# Replacements in a minibinder against a bacterial HEPN domain protein

The target was a bacterial RiboL-PSP-HEPN domain-containing protein.

Target sequence: MDYATLERDEFDAVVTGELTHYALWLEGGLDSLLCDYFLGETPRRADFLRLLLQREGLSFQDKLGIVRAMLPLFGEHAESVDLPDLLKRVDEFRMLRNALAHGRDVSEPGAGFQISIEVISRSGKEKIITITPESHAEKMRKLEELLEAVQNARKHLREKCGRG

Starting binder sequence: GGNEFFDRIERMIDFYPDESKDQLEFLLSWLIDILIGLRRRIDALKASGADSERIERLEARAKRLIKLIKKVEEKLAENDDDDD

This is the structural model for those sequences.
Amino acid sequence: MDYATLERDEFDAVVTGELTHYALWLEGGLDSLLCDYFLGETPRRADFLRLLLQREGLSFQDKLGIVRAMLPLFGEHAESVDLPDLLKRVDEFRMLRNALAHGRDVSEPGAGFQISIEVISRSGKEKIITITPESHAEKMRKLEELLEAVQNARKHLREKCGRG
Amino acid sequence: GGNEFFDRIERMIDFYPDESKDQLEFLLSWLIDILIGLRRRIDALKASGADSERIERLEARAKRLIKLIKKVEEKLAENDDDDD
């Protein structure tokens, strides 16, 4: 999409929605990987997903930690799909999305299609994250590639390490 | 022009993990919210006598969005076709 053709209010809504949905889809990929390994295709899969993995209190960050702890269980198959790097890239996106969700919008009125989010670190230092139509388009391309890579890794691990 | 968004969403629907029904419902709700906002903008532009070319571009965007919404609805129906 040429994000520069959107109205300003549309751009903000589209950016927020796309980042939110990709975060949900990446987390869903981790959920599927966990279900494939521990359950496979069983009637309890839906209950496990809804009552355990998607319950309040088990975060996206927690799921990343669990899958990282599973790296030795996958052994060489994790390396064949570069799972450690994929998990690092997913975590970097998770942190970015959280920063944008909790940061303060400091965009200047009349700045065109530029969204600026102030994020304050644990040490109290300010960081400004700027989103433009161009930078968002590139980010979405990379997120689509990341999601595809996670889906392919999940499929590979299901075939090699899952309960079938 | 400007169709990369719709193409990307369509590709994501095709790659969507089967067990993420709640995520598909959230996607559907988001697309519907965009459509509602787009319909309101089109109505306002018509009422103000705005450029017909701009209105036509927005109408085309709305039609493409409706096709995506239908595709998500079809995907949700596939996920509800379990044997109950």

All structures and effects on binding were computed predictions, plausible estimates rather than measurements.

## I9H

I9H, in the binder's first helix, gave a large predicted gain and became the baseline. The starting design could not be placed reliably on the target, whereas in this mutant His9 lay against target Glu18 and hydrogen-bonded to target His21. An imidazole offers polar interactions that isoleucine cannot, which may have helped settle the helix on this polar patch.

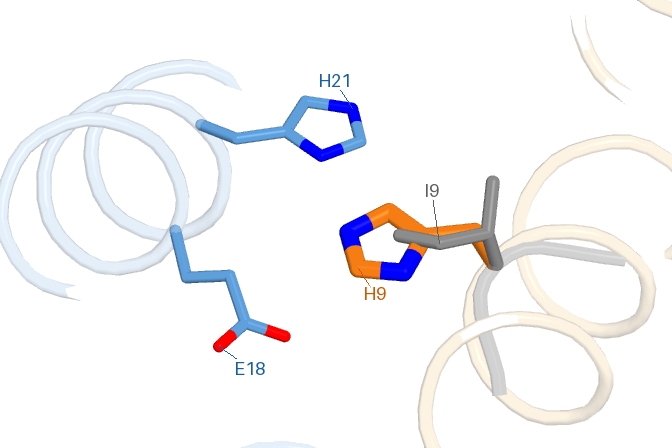
I9H, with the old side chain in gray, the new one in orange, and target Glu18 and His21 in blue. In every panel, a dashed line is a polar contact in that particular model; the description keeps to bonds found in a majority of the models.

## R8N

Predicted binding was weaker with R8N, and the replacement was dropped. Binder Arg8, in the first helix, had formed a salt bridge with target Glu18, hydrogen-bonded to Tyr3 and rested against Tyr22, Met140 and Glu144. Asn8 kept only the Glu144 contact, and binder Glu4 also lost its packing against target Arg141. Asparagine was probably too short to span this site.

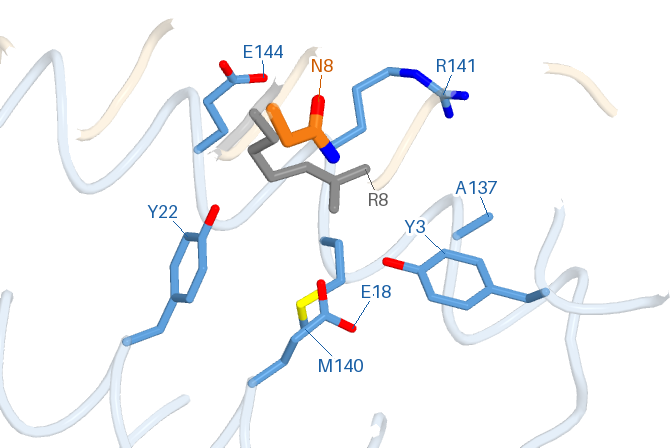
R8N among target residues including Tyr3, Glu18, Tyr22, Met140 and Glu144.

## Y16I

Y16I was predicted to be tolerated, without a gain, so the baseline kept Tyr16. In the loop after the binder's first helix, both tyrosine and isoleucine leaned on target Trp25. Elsewhere, binder Glu19 gained a salt bridge with target Arg154, while binder His9 lost its hydrogen bond to target His21. Such shifts may have offset each other.

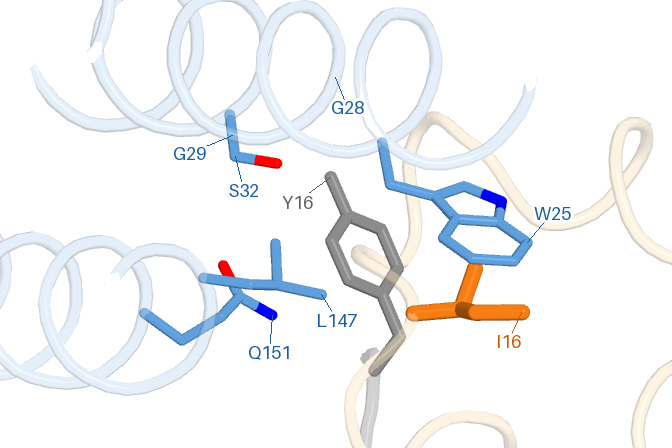
Y16I beside target Trp25, Leu147, Gln151 and their neighbors.

## M12L

M12L strengthened predicted binding and was carried forward. Met12, in the binder's first helix, had touched target His21, Tyr22, Trp25 and Leu147. Leu12 touched only Tyr22 and Trp25, while binder Trp30 now met target His21. The more compact leucine may have suited the aromatic surface while leaving room for the second helix. The favored side chain was thus the one with fewer partners.

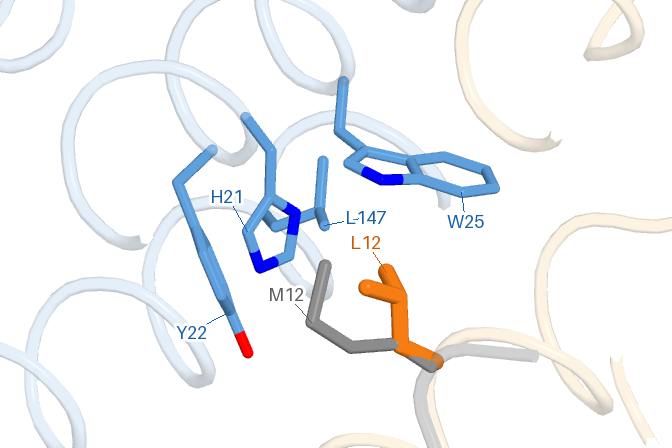
M12L with target His21, Tyr22, Trp25 and Leu147.

## L38I

Predicted binding was essentially unchanged by L38I, which was not kept. Leu38, in the binder's second helix, had only grazed target Glu10, and Ile38 made no consistent contact. Binder Leu12 lost its contact with target Tyr22 at no evident cost. Position 38 seemed too peripheral for the branching of its side chain to matter.

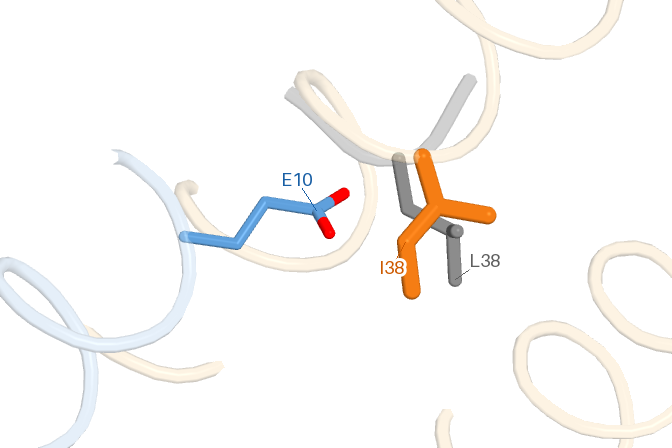
L38I near target Glu10.

## R8Q

The R8Q mutant was predicted to bind about as well as the baseline, and Arg8 stayed. Gln8 gave up the salt bridge with target Glu18 and the hydrogen bond to Tyr3, but still lay against Met140 and Glu144 and formed hydrogen bonds to Tyr22 and the Met140 backbone. Glutamine is one methylene longer than asparagine, so the contrast with R8N suggested that reach and hydrogen bonding mattered more here than positive charge.

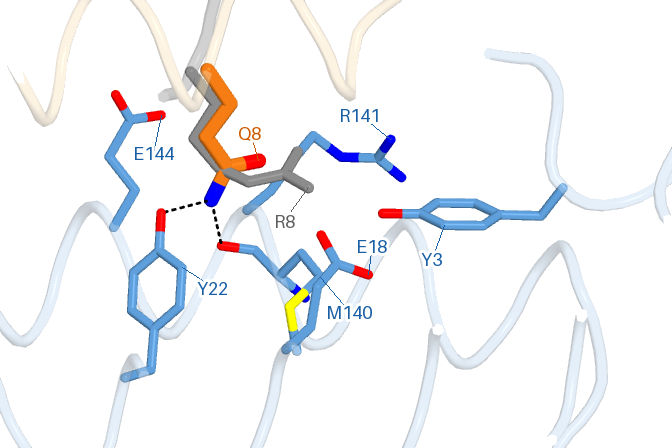
R8Q with target Tyr3, Glu18, Tyr22, Met140, Arg141 and Glu144.

## L12K/Y16F

Together, L12K and Y16F produced a predicted loss, and neither was retained. Binder Lys12 kept leucine's contacts with target Tyr22 and Trp25, reached Leu147 and hydrogen-bonded to His21. Binder Phe16 still sat against target Trp25, Leu147 and Gln151, but lacked the hydrogen bonds that Tyr16 made in this baseline to Gln151 and the backbone of Trp25 and Gly29. Either placing a charge among largely nonpolar residues or removing the hydroxyl could have been costly; the pair did not separate these effects.

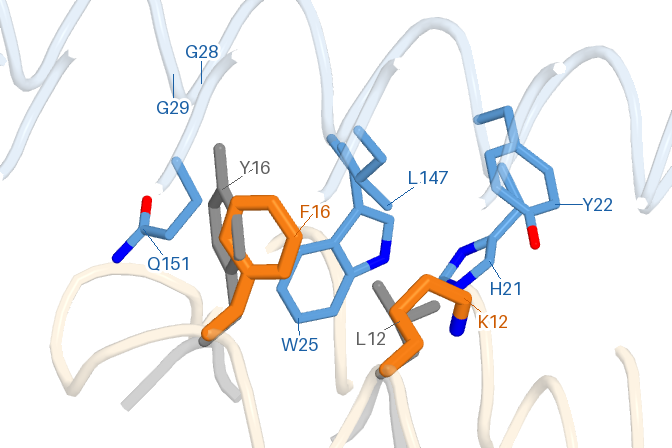
L12K/Y16F among target residues including His21, Tyr22, Trp25, Gly29, Leu147 and Gln151.

## L24F

L24F made no appreciable difference to predicted binding and was set aside. In the binder's second helix, Leu24 and Phe24 each rested on target Trp25. This position apparently accepted either an aliphatic or an aromatic side chain, and the ring found no additional partner.

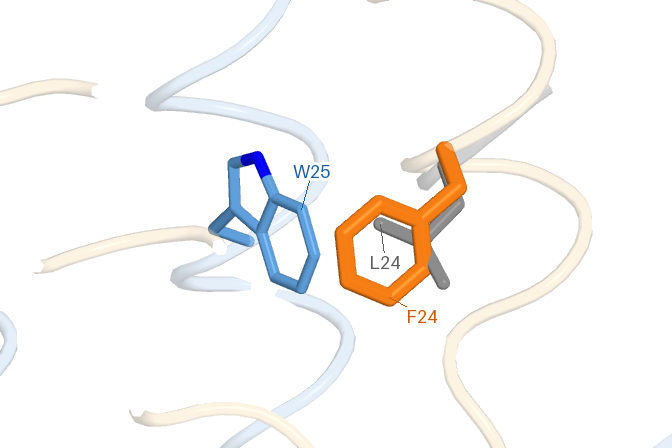
L24F next to target Trp25.

## R11G

R11G was predicted to be neutral, leaving the baseline as it was. Arg11, in the binder's first helix, had formed a salt bridge with target Glu144, whereas glycine made no lasting contact. Binder Arg8 picked up a salt bridge to the same glutamate. That may have compensated for the missing side chain and for several packing contacts lost elsewhere.

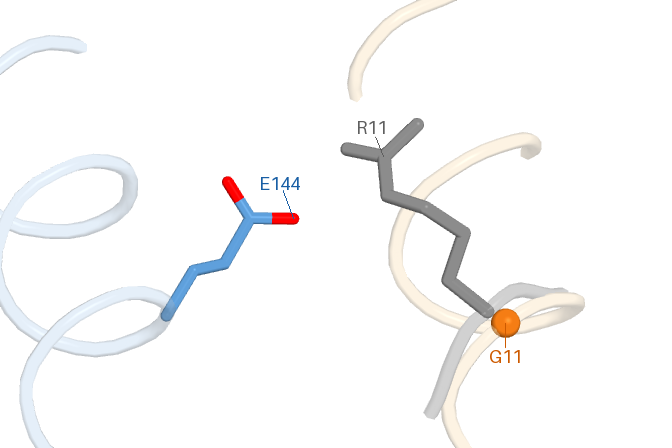
R11G opposite target Glu144.

## E19P/R61D

The double replacement E19P/R61D was predicted to be advantageous and became the baseline. In the binder's loop, Glu19 had formed a salt bridge with target Arg45, hydrogen-bonded to Ser32 and touched Leu49; Pro19 lay against target Trp25 instead. In the third helix, Asp61 kept arginine's contact with target Met1 but lost its hydrogen bond to Thr5.

Elsewhere, binder Leu12 reached target Leu147, binder Pro17 met target Gln151, and binder Arg41 hydrogen-bonded to the target's Thr5 backbone, although a few other contacts disappeared. Proline may have stiffened the loop while presenting a nonpolar ring to the tryptophan. Neither replacement was tried alone, however, so the gain could be assigned only to the pair.

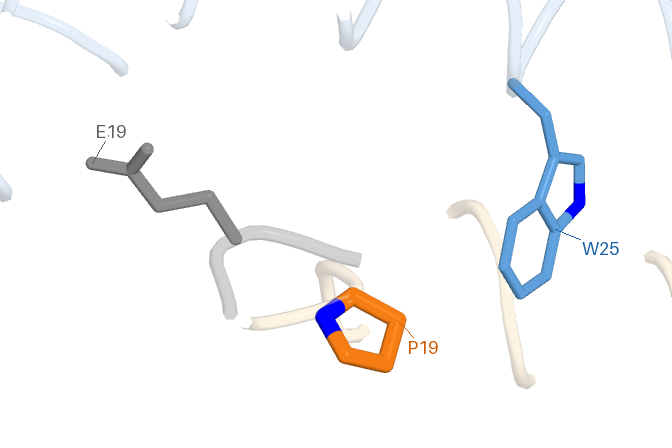
E19P beside target Trp25, with the old binder superimposed on the new pose.

## W30F

Predicted binding held steady with W30F, and the baseline retained Trp30. From the binder's second helix, either ring covered target Val14, Gly17, Glu18 and His21. Glycine leaves room on a helix surface for a flat side chain, and the smaller aromatic seemed sufficient to occupy it.

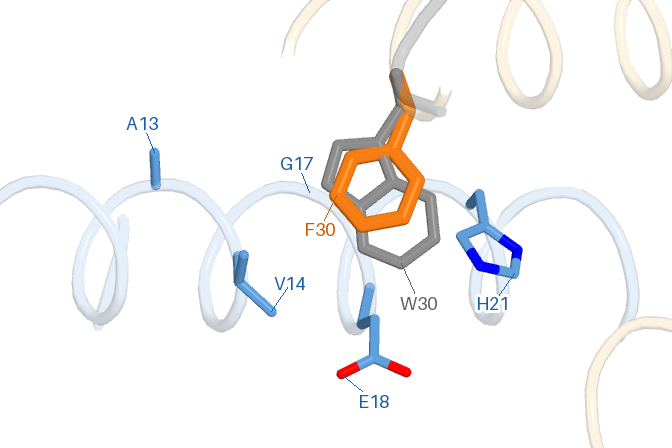
W30F with target Ala13, Val14, Gly17, Glu18 and His21.

## R11E

R11E was predicted to be damaging and was discarded. In place of arginine's salt bridge with target Glu144, binder Glu11 put a second negative charge close to that residue. Binder Leu12 and Phe15 also lost contact with target Leu147. Since glycine had been tolerated here on an earlier baseline, repulsion was a likelier explanation than the missing salt bridge alone.

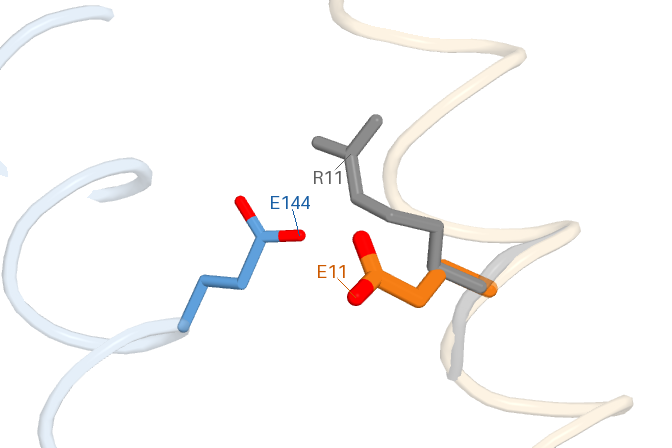
R11E opposite target Glu144.

## N3Y/L12V

The N3Y/L12V mutant had weaker predicted binding and was not carried forward. Near the start of the binder's first helix, Tyr3 only brushed target Met1, as Asn3 had. Val12 retained leucine's partners, target Trp25 and Leu147. The hydrogen bond from binder His9 moved from target His21 to Glu18, and binder Arg8 lost its bond to target Tyr22. Valine's lower helix propensity might have contributed, but the loss could not be traced to either replacement.

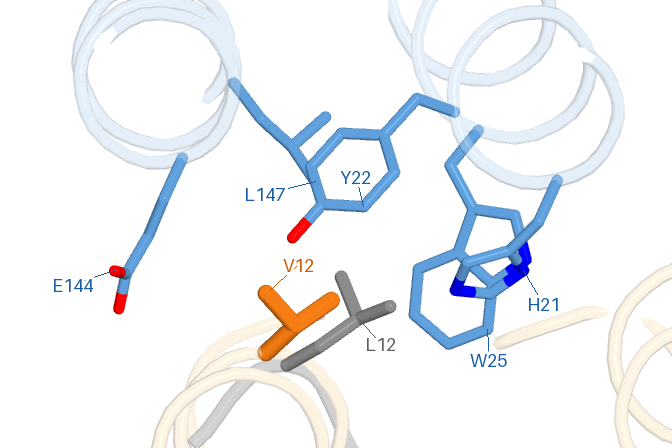
L12V with target His21, Tyr22, Trp25, Glu144 and Leu147.

## R8A

R8A caused a large predicted loss, so Arg8 remained. Arginine had hydrogen-bonded to target Tyr3 and Tyr22, paired with Glu18 and lain along Met140 and Glu144. Ala8 made none of those polar interactions and scarcely reached Tyr22, Met140 or Glu144. Across their respective baselines, glutamine was tolerated, asparagine was damaging and alanine was much more so, consistent with a site that needed a long polar side chain.

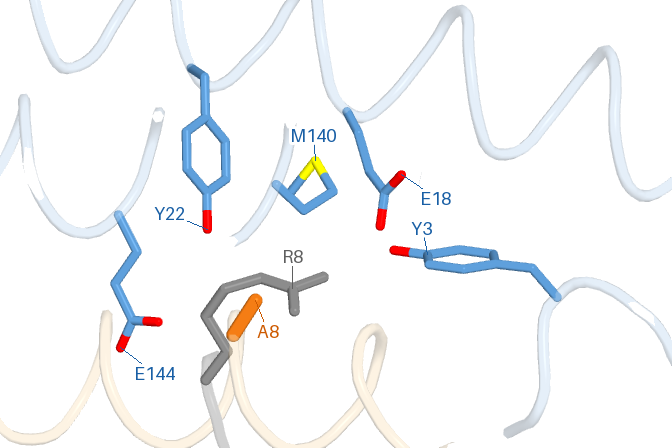
R8A with target Tyr3, Glu18, Tyr22, Met140 and Glu144.

## N3V

With N3V, predicted binding was weaker, and the baseline stood. Both Asn3 and Val3 made only glancing contact with target Met1, so the direct contacts did not explain the result. Losses appeared farther away, including the hydrogen bond from binder Arg8 to target Tyr22 and the contact of binder Phe15 with target Leu147. The outcome also left open that position 3 had contributed to the N3Y/L12V loss.

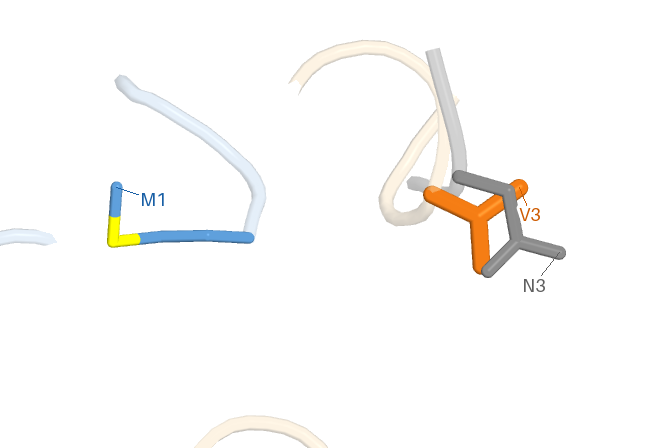
N3V near target Met1.

## R41L

R41L was predicted to be tolerated but offered no advantage and was not adopted. Arg41, in the binder's second helix, had formed a salt bridge with target Glu10 and a hydrogen bond to the Thr5 backbone. Leu41 instead nestled against target Leu6, Glu7 and Glu10. The new packing may have roughly balanced the lost polar interactions.

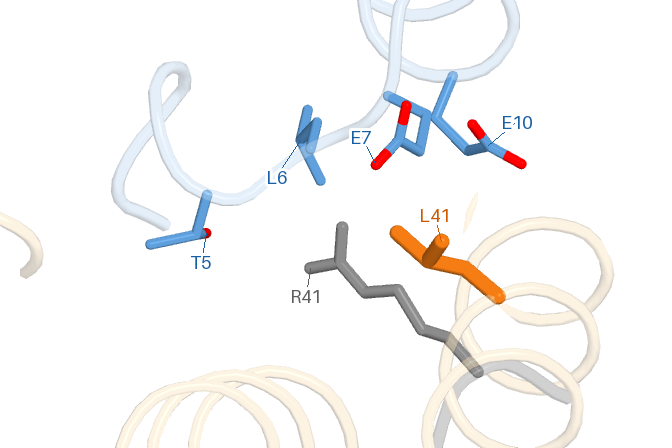
R41L with target Thr5, Leu6, Glu7 and Glu10.

## R41Q

R41Q left predicted binding about level, and Arg41 was kept. Binder Gln41 lost the salt bridge with target Glu10, preserved the hydrogen bond to the Thr5 backbone and added one to the backbone of Glu7, which it also touched. Together with R41L, this suggested that the charge at position 41 was dispensable.

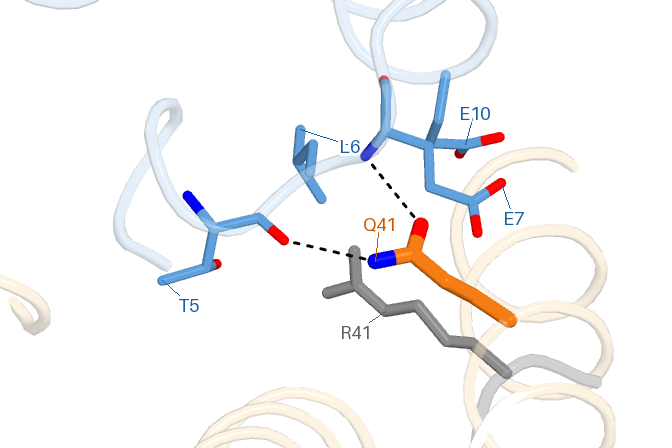
R41Q with target Thr5, Leu6, Glu7 and Glu10.

## L12F

Predicted binding was far weaker with L12F, which was rejected. Binder Phe12 kept leucine's contacts with target Trp25 and Leu147 and added His21 and Tyr22, while binder Phe15 lost contact with Leu147. These changes did not readily explain so large a loss, though the rigid ring may have crowded the site. Methionine and lysine had also extended to target His21, and both had appeared in designs less favored than their leucine counterparts.

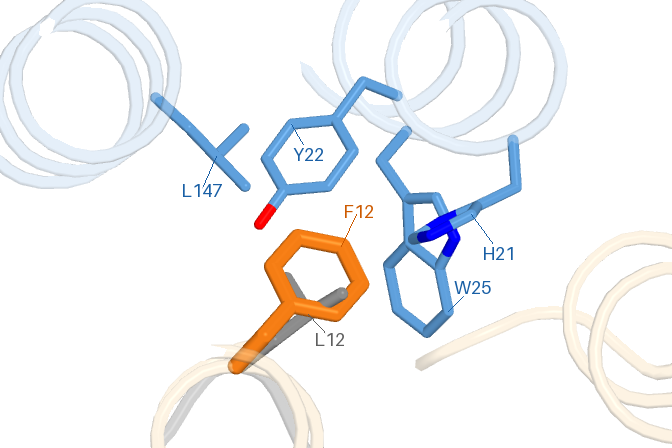
L12F with target His21, Tyr22, Trp25 and Leu147.

## Final design: I9H/M12L/E19P/R61D

The best design carried I9H/M12L/E19P/R61D. Its predicted binding was far stronger than that of the starting design, and its interface was modelled with confidence.

Final binder sequence: GGNEFFDRHERLIDFYPDPSKDQLEFLLSWLIDILIGLRRRIDALKASGADSERIERLEADAKRLIKLIKKVEEKLAENDDDDD

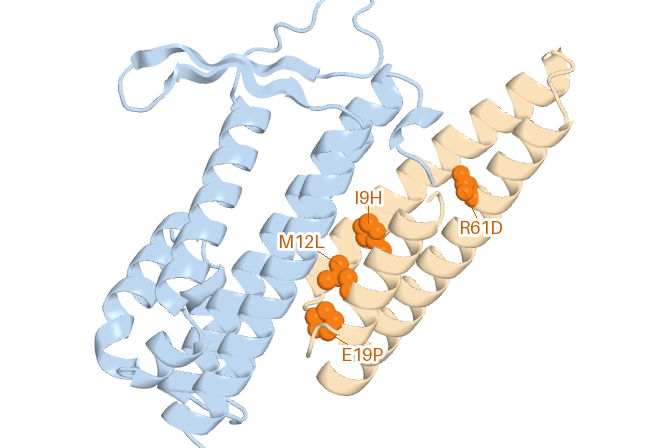
The final complex, with the target in pale blue, the binder in pale orange and the side chains that differ from the start as orange spheres.

The predictions favored a first helix with a long polar side chain at position 8, histidine at 9 and leucine at 12. Arginine or glutamine at 8 reached the site around target Tyr22, Met140 and Glu144. His9, which alone brought a large predicted gain, engaged target Glu18 and His21, and Leu12 supplied a medium-sized hydrophobic group against target Trp25 and Leu147.

Binder Tyr16, Pro19, Gln23 and Leu24 also gathered around target Trp25, with Pro19 supported only in combination with Asp61. Isoleucine at 16 and phenylalanine at 24 were tolerated, suggesting that nonpolar surface served these positions. On the second helix, tryptophan or phenylalanine at 30 covered the patch around target Gly17, and position 41 accepted charged, polar or nonpolar side chains.

The predictions disfavored short side chains at binder position 8, a negative charge at 11 facing target Glu144, a bulky ring at 12 and, for unclear reasons, valine at 3. Overall, suitable length and shape appeared to count for more than extra contacts or any single salt bridge.